Design notes on a minibinder for the arginine repressor

The target is the arginine repressor from the Bacteroidota/Chlorobiota group, possibly one domain of it.

Target sequence: MANCFVSLKLISYGTESERDAMSSSEKAQRQLAIKEIISQKDISSQEELARELALRGFEVNQATLSRDLKELGIAKVSTPEGVWYQLQPENEAHRLRSLISYEIESIHANESLIVIKTLRGRASGVAEILDRLDIPDILGTIAGDDTIFIAPSSTKKISTIVRRIKEAIFQTES

Starting binder, the first reference: DSEEILRRILEYRLEQAGRDVREGGYDEEARAMYERLRELLRRGELNRFILLYQFYILYIRELERQ

Computed backbone of the complex, before any changes:
Amino acid sequence: MANCFVSLKLISYGTESERDAMSSSEKAQRQLAIKEIISQKDISSQEELARELALRGFEVNQATLSRDLKELGIAKVSTPEGVWYQLQPENEAHRLRSLISYEIESIHANESLIVIKTLRGRASGVAEILDRLDIPDILGTIAGDDTIFIAPSSTKKISTIVRRIKEAIFQTES
Amino acid sequence: DSEEILRRILEYRLEQAGRDVREGGYDEEARAMYERLRELLRRGELNRFILLYQFYILYIRELERQ
Repeated sequence: MANCFVSLKLISYGTESERDAMSSSEKAQRQLAIKEIISQKDISSQEELARELALRGFEVNQATLSRDLKELGIAKVSTPEGVWYQLQPENEAHRLRSLISYEIESIHANESLIVIKTLRGRASGVAEILDRLDIPDILGTIAGDDTIFIAPSSTKKISTIVRRIKEAIFQTES
Repeated sequence: DSEEILRRILEYRLEQAGRDVREGGYDEEARAMYERLRELLRRGELNRFILLYQFYILYIRELERQ
């Protein structure tokens, strides 16, 4: 259920995109494992990362792993403590998007309003980040516990705003 | 500056994760991830916080699906 709503980047797909999305189920799990590994360990080489992935049942070649890291916005970063894989500091849009892409369960609209459903307790945090993404034509938002109402600047702009929200959150990978 | 703003954004998410584990009846792994999130934020390891937080959210969603 949660992955269905987080997979909103698949909303615009057709038959070809459906097969790609289904065939990338292992890709999603692999990229999730990469996030877990990088968050817990100082990984300084793709060989180290490949070993950690193998322990979790994922066998990948270097080309696949490089592509995964690029899509995730992860690169080697120099810190005072060492050099290892992290989210790139200059990729602020990726960092903000990465926080909310999985908190959003669904995006809907009618003729008057845009409605976003979120995980319990996440609505006001999602609304705050949407504000920071500077999406045009949002007049304002109200967030409850798991629901955001978005008031458009014009009802004629609703489909454009929905598209822009999806692009801001789910385009260019997490 | 932008790192200070990001820290505040992450502090809010840590607070919400704390509510999850107190009120949601989730398992020992969810609580362990919350404690790790707390330590990462305390140490200022914001990028690691973000990655673990994404994993935490997907883990919570998977528990909700069952």

All structures and outcomes here are computed by a structure prediction model; none has been checked by experiment.

The first step makes three replacements in the binder: tryptophan in place of Arg13 on helix 1, and phenylalanine in place of Arg61 and lysine in place of Glu62, both on helix 3. The result is far inferior to the reference by the score, and the reference stays. In the reference, Arg13 forms a salt bridge with the target's Glu103, hydrogen-bonds to the backbone of Gly125 and rests against Leu99 and Gly125. Arg61 hydrogen-bonds to the backbone of Tyr102 and Ile104 and lies against Glu105 and Leu119, while Glu62 has no lasting contact. With the replacements, the model no longer places the binder with confidence, so no new contacts can be read. Losing two arginine charges is a plausible cause, but the three changes cannot be separated.

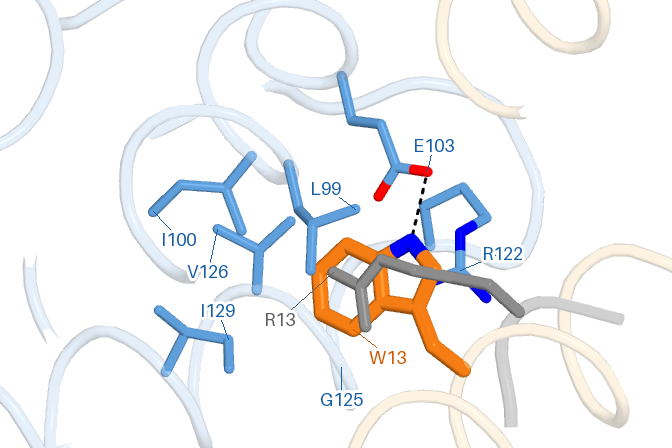
Close-up of tryptophan in place of the binder's Arg13, with the old side chain gray, the new one orange and target residues including Leu99, Glu103 and Gly125 blue. Each close-up shows one of several predicted models, with close polar atoms joined by dashes; a bond that most other predictions lack is treated as absent in the text.

The second step is a single replacement at the start of helix 3: aspartate in place of Asn47. By the score it is superior to the reference, and it becomes the new reference. Asn47 hydrogen-bonds to the target's Gln86 and Arg95 and to the backbone of Leu87, and also touches the Leu87 side chain. Asp47 gives these up for a salt bridge with Arg95 and contact with Pro89. The likely gain is charge: an acid suits a basic arginine better than a neutral amide does. There is a cost nearby, as the binder's Glu3 loses its own salt bridge with Arg95, while Arg43 gains one with the target's Asp42.

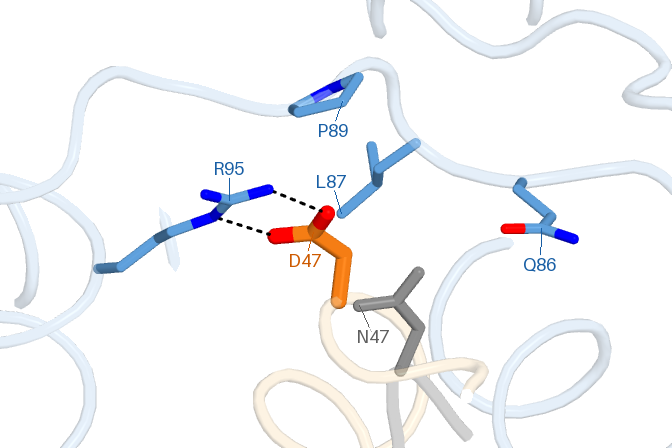
Aspartate in place of the binder's Asn47, shown with target residues Gln86, Leu87, Pro89 and Arg95.

The third step changes three positions on helix 1: methionine in place of Leu6, isoleucine in place of Gln16 and glutamate in place of Asp20. The trio is superior to the reference by the score and is carried forward. Leu6 sits against the target's Arg95; Met6 keeps that contact and adds Glu92 and Leu96. Gln16 only grazes Gly121 and Arg122, whereas Ile16 settles against Arg122. Glu20 keeps the salt bridge with Arg122 that Asp20 already makes, as expected when one acid replaces another. The broader nonpolar contact at 6 and 16 may be what helps, but nothing here shows which replacement matters most.

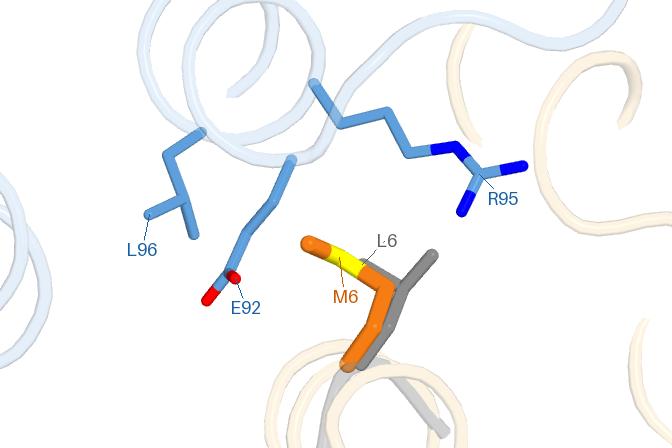
Methionine in place of the binder's Leu6, beside target residues Glu92, Arg95 and Leu96.

The fourth step works along helix 3: asparagine in place of Arg48, alanine in place of Leu52 and isoleucine in place of Leu58. The score puts it level with the reference, which stays. Arg48 hydrogen-bonds to the backbone of the target's Ile38 and Lys41 and forms a salt bridge with Asp42; Asn48 instead lies against Gln86 and hydrogen-bonds to the backbone of Leu87. Ala52 still meets Ser39 but loses Gln40, and Ile58 keeps both Leu10 and Tyr102. The new contacts at 48 may offset the lost ones.

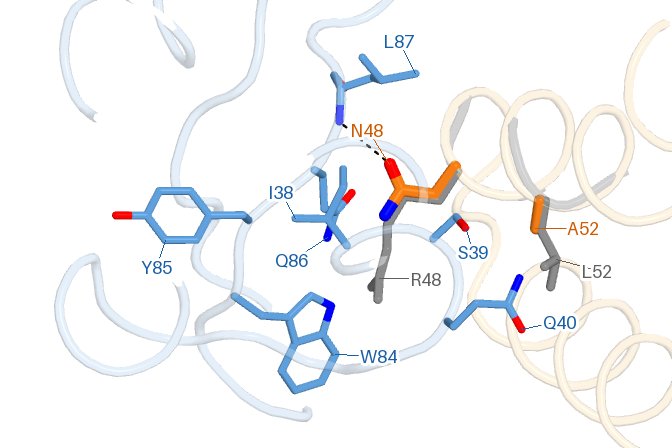
Asparagine in place of the binder's Arg48 and alanine in place of Leu52, near target residues Ile38, Ser39, Gln40, Gln86 and Leu87.

The fifth step keeps two of those changes, alanine in place of Leu52 and isoleucine in place of Leu58, and adds tyrosine in place of Glu29 on helix 2. Again the score finds no real difference, so the reference is unchanged. Glu29 has only glancing contact with the target's Asn3 and Gln40, and Tyr29 has only glancing contact with Glu36. Ala52 again keeps Ser39 alone, and Ile58 this time keeps Tyr102 but not Leu10. These are modest losses at most, which fits the level outcome.

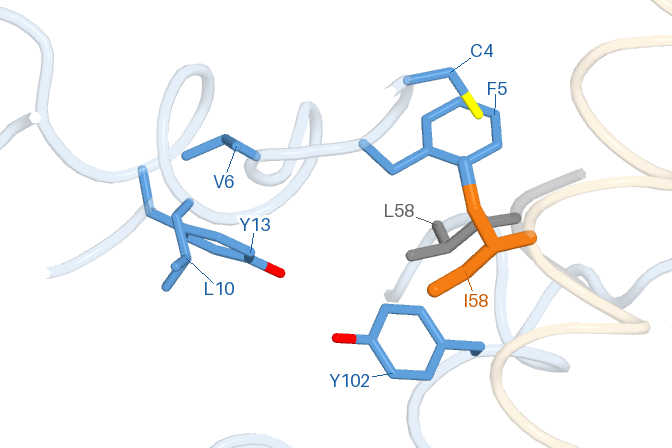
Isoleucine in place of the binder's Leu58, with target residues Val6, Leu10, Tyr13 and Tyr102.

The sixth step tests asparagine in place of Arg48 by itself. It is level with the reference by the score and is not carried forward. The contacts shift as they do in the fourth step: the bonds to the backbone of Ile38 and Lys41 and the salt bridge with Asp42 go, and contact with Gln86 and a hydrogen bond to the backbone of Leu87 arrive. Asparagine is shorter and uncharged, yet its polar side chain still finds a partner, which may be why the change costs nothing.

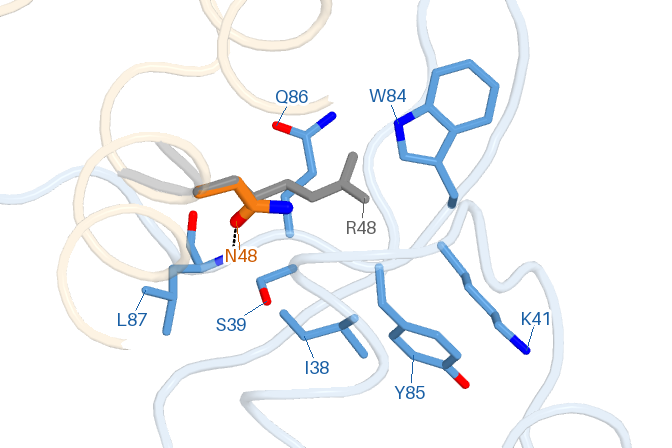
Asparagine in place of the binder's Arg48, with target residues Ile38, Lys41, Asp-free neighbors Gln86 and Leu87 among those drawn.

The seventh step likewise isolates isoleucine in place of Leu58. By the score it neither gains nor loses, and the reference stays. Both side chains rest against the target's Leu10 and Tyr102. They are the same size and equally nonpolar, so a level result is unsurprising.

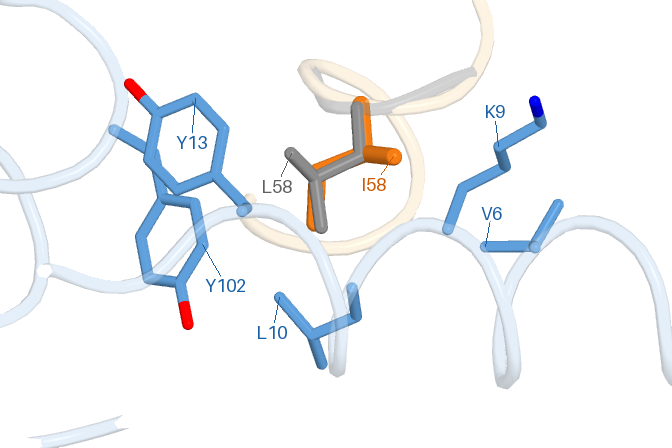
Isoleucine in place of the binder's Leu58, drawn with target residues Val6, Lys9, Leu10, Tyr13 and Tyr102.

The eighth step combines leucine in place of Glu3 on helix 1 with valine in place of Asp47 and methionine in place of Arg48 on helix 3. It is inferior by the score, and the reference holds. Position 3 has no lasting contact before or after. Asp47 now touches Leu87 and Pro89, hydrogen-bonds to the backbone of Glu90 and forms the salt bridge with Arg95; Val47 keeps only Leu87. Met48 swaps the polar contacts of Arg48 for Ile38 and Gln86. Valine has no charge to offer Arg95, which probably hurts, though the group does not isolate it.

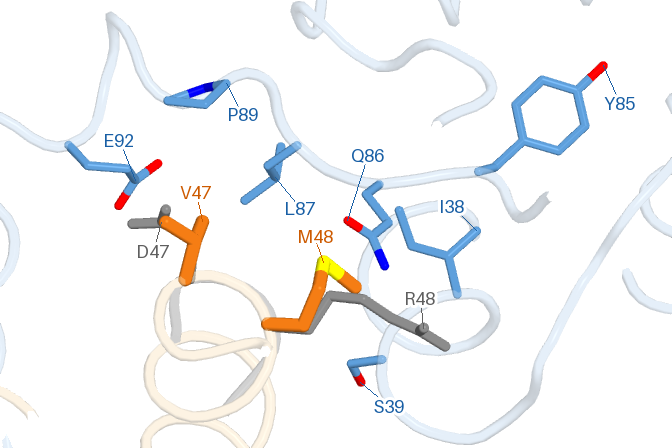
Valine in place of the binder's Asp47 and methionine in place of Arg48, near target residues Ile38, Gln86, Leu87 and Pro89.

The ninth step has valine in place of Tyr12 and histidine in place of Arg13, both on helix 1, and leucine in place of Phe55 on helix 3. The score rates it far inferior, so the reference remains. Tyr12 hydrogen-bonds to the target's Ser124 and lies against Gly125, while Val12 merely grazes Glu128. His13 still meets Leu99 and Gly125 but loses the salt bridge with Glu103 and the bond to the backbone of Gly125. Phe55 touches Val6, Leu10, Leu32, Lys35 and Glu36; Leu55 keeps only Glu36. Smaller side chains in place of two aromatic rings probably leave contact unfilled, but the share of each change is unknown.

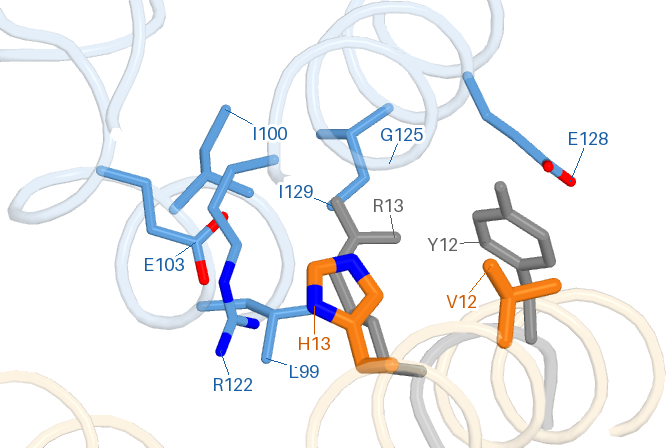
Valine in place of the binder's Tyr12 and histidine in place of Arg13, with target residues Leu99, Glu103, Gly125 and Glu128.

The tenth step puts isoleucine in place of Met6 on helix 1, threonine in place of Glu45 in the loop before helix 3, and arginine in place of Leu51 on helix 3. This version is inferior to the reference by the score and is set aside. Ile6 keeps Arg95 and Leu96 but loses Glu92. Thr45 gives up a hydrogen bond to Gln86. Leu51 sits among the target's Lys35, Ser39 and Leu87; Arg51 loses Leu87 and brings a positive charge close to that of Lys35. Repulsion there is a reasonable suspect, without being proven.

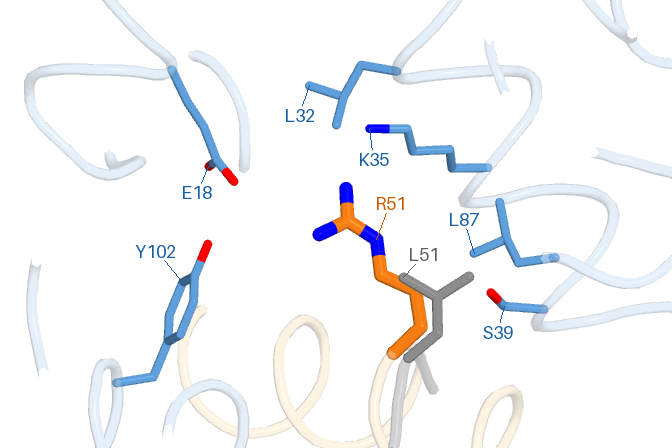
Arginine in place of the binder's Leu51, near target residues Leu32, Lys35, Ser39 and Leu87.

The eleventh step joins serine in place of Arg36 on helix 2 to asparagine in place of Arg48 and tryptophan in place of Leu58 on helix 3. By the score it is far inferior, and the reference stands. Arg36 hydrogen-bonds to the backbone of the target's Gln40, lies along Gln40 and Lys41 and forms a salt bridge with Asp42; Ser36 has no lasting contact. Asn48 has none either, and Trp58 just grazes Ser25. The whole binder shifts on the target. Since asparagine at 48 is harmless alone, suspicion falls on the other two, perhaps on the much larger tryptophan, but they are not separated.

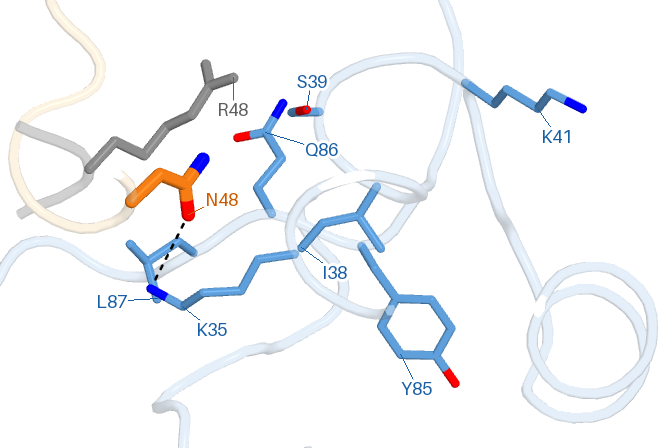
Asparagine in place of the binder's Arg48, with target residues Lys35, Ile38, Ser39, Lys41, Gln86 and Leu87.

The twelfth step places glutamine in place of Glu29 on helix 2, and asparagine in place of Asp47 and alanine in place of Ile50 on helix 3. The outcome is inferior by the score, leaving the reference as it is. Position 29 has only slight contact either way. Asn47 keeps Pro89 and a hydrogen bond to Arg95 but not the salt bridge. Ile50 rests against Arg95, Ser98 and Leu99, and Ala50 scarcely reaches Leu99. Lost charge at 47 and lost bulk at 50 could both contribute.

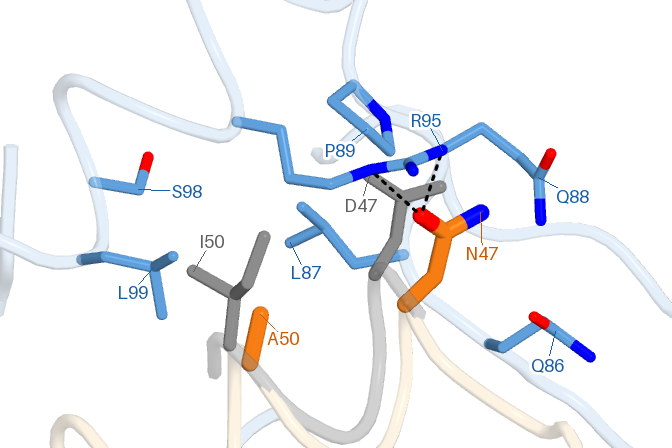
Asparagine in place of the binder's Asp47 and alanine in place of Ile50, near target residues Leu87, Pro89, Arg95, Ser98 and Leu99.

The thirteenth step sets leucine in place of Glu45 in the loop, and glutamate in place of Leu46 and serine in place of Ile60 on helix 3. It comes out level with the reference by the score and is not adopted. Leu45 loses the hydrogen bond to Gln86 and only brushes Trp84 and Gln86. Glu46 trades the nonpolar contact of Leu46 with Arg95 for a salt bridge to the same residue. Ile60 hardly meets Arg122, and Ser60 meets nothing steadily. The new charge pair at 46 may balance the small losses.

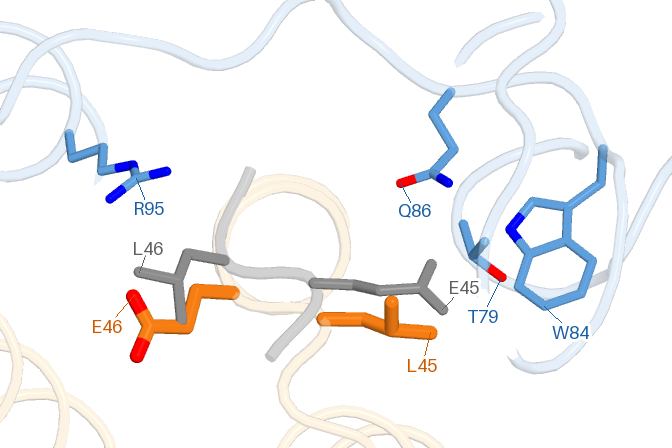
Leucine in place of the binder's Glu45 and glutamate in place of Leu46, with target residues Thr79, Trp84, Gln86 and Arg95.

The fourteenth step is threonine in place of Ile5 on helix 1. The score shows no meaningful change, and the reference is kept. Ile5 lies against the target's Arg132, whereas the smaller, more polar Thr5 only skims Glu92 and Arg132. That single contact seems to carry little weight in the prediction.

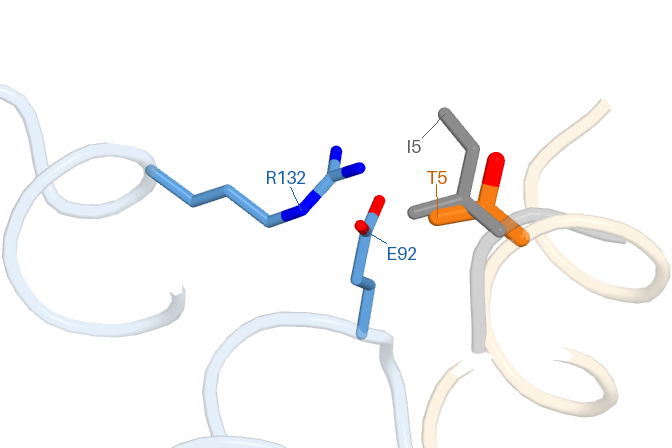
Threonine in place of the binder's Ile5, beside target residues Glu92 and Arg132.

The fifteenth step returns to helix 2 with tyrosine in place of Glu29, now alone. It is level with the reference by the score, so nothing is carried forward. Tyr29 hydrogen-bonds to the target's Glu36 and Gln40, where Glu29 has only slight contact with Asn3 and Gln40. Why these added bonds bring no gain is not clear from the contacts.

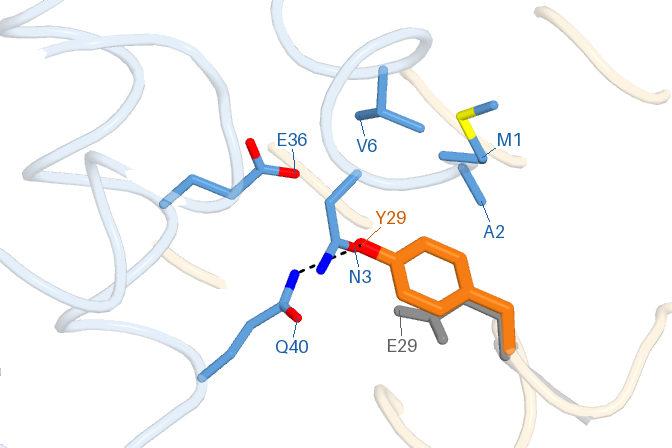
Tyrosine in place of the binder's Glu29, with target residues Asn3, Val6, Glu36 and Gln40.

The sixteenth step is lysine in place of Arg65, near the end of helix 3. Once more the score is level, and the reference stays. Arg65 has no lasting contact, and Lys65 only grazes the target's Tyr13. One positive side chain replaces another where little is at stake.

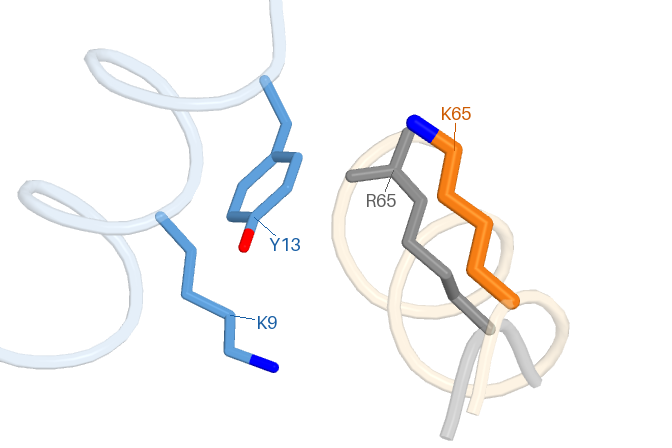
Lysine in place of the binder's Arg65, near target residues Lys9 and Tyr13.

The best design overall is therefore the one from the third step, superior to the starting binder by the score. It carries aspartate at 47, methionine at 6, isoleucine at 16 and glutamate at 20.

Final binder: DSEEIMRRILEYRLEIAGREVREGGYDEEARAMYERLRELLRRGELDRFILLYQFYILYIRELERQ

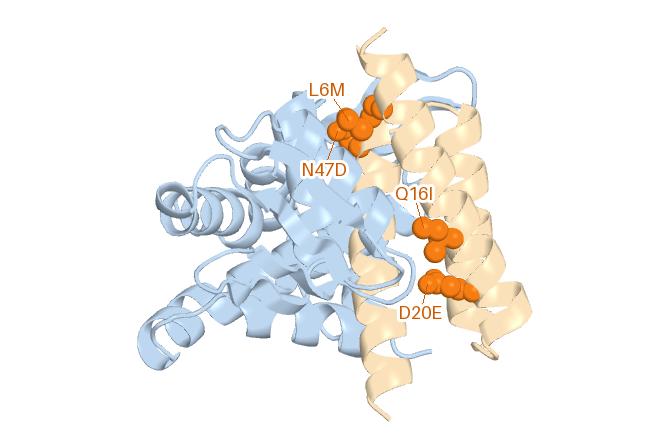
The whole final complex, target pale blue and binder pale orange, with the side chains that differ from the start as orange spheres.

What the predictions favor, first of all, is matching charge. The target's Arg95 wants an acid at binder position 47: aspartate beats asparagine in a direct test, and both asparagine and valine appear in inferior groups later. Arg122 is met by an acid at 20, where aspartate and glutamate both form the salt bridge. In the other direction, Glu103 pairs with Arg13 and Asp42 with Arg36; every group that removes either arginine is far inferior, though always alongside other changes.

Next comes nonpolar and aromatic contact. Leu51 and Ile50 fill space around Lys35, Leu87 and Leu99, and Phe55 and Tyr12 offer rings toward the Val6 to Glu36 surface and the Ser124 to Gly125 stretch. Keeping these is the cautious choice, since replacing them occurs only in inferior groups. Methionine at 6 and isoleucine at 16 belong to a superior trio, so their individual worth is open.

Other positions are forgiving. Asparagine at 48, isoleucine at 58, threonine at 5, tyrosine at 29 and lysine at 65 are each level when tried alone, and alanine at 52 is level within two groups. These are sensible places to adjust other properties of the binder. The changes to avoid are an uncharged side chain at 47, a positive charge at 51 beside Lys35 and, more tentatively, tryptophan at 58 or the loss of arginine at 13 or 36.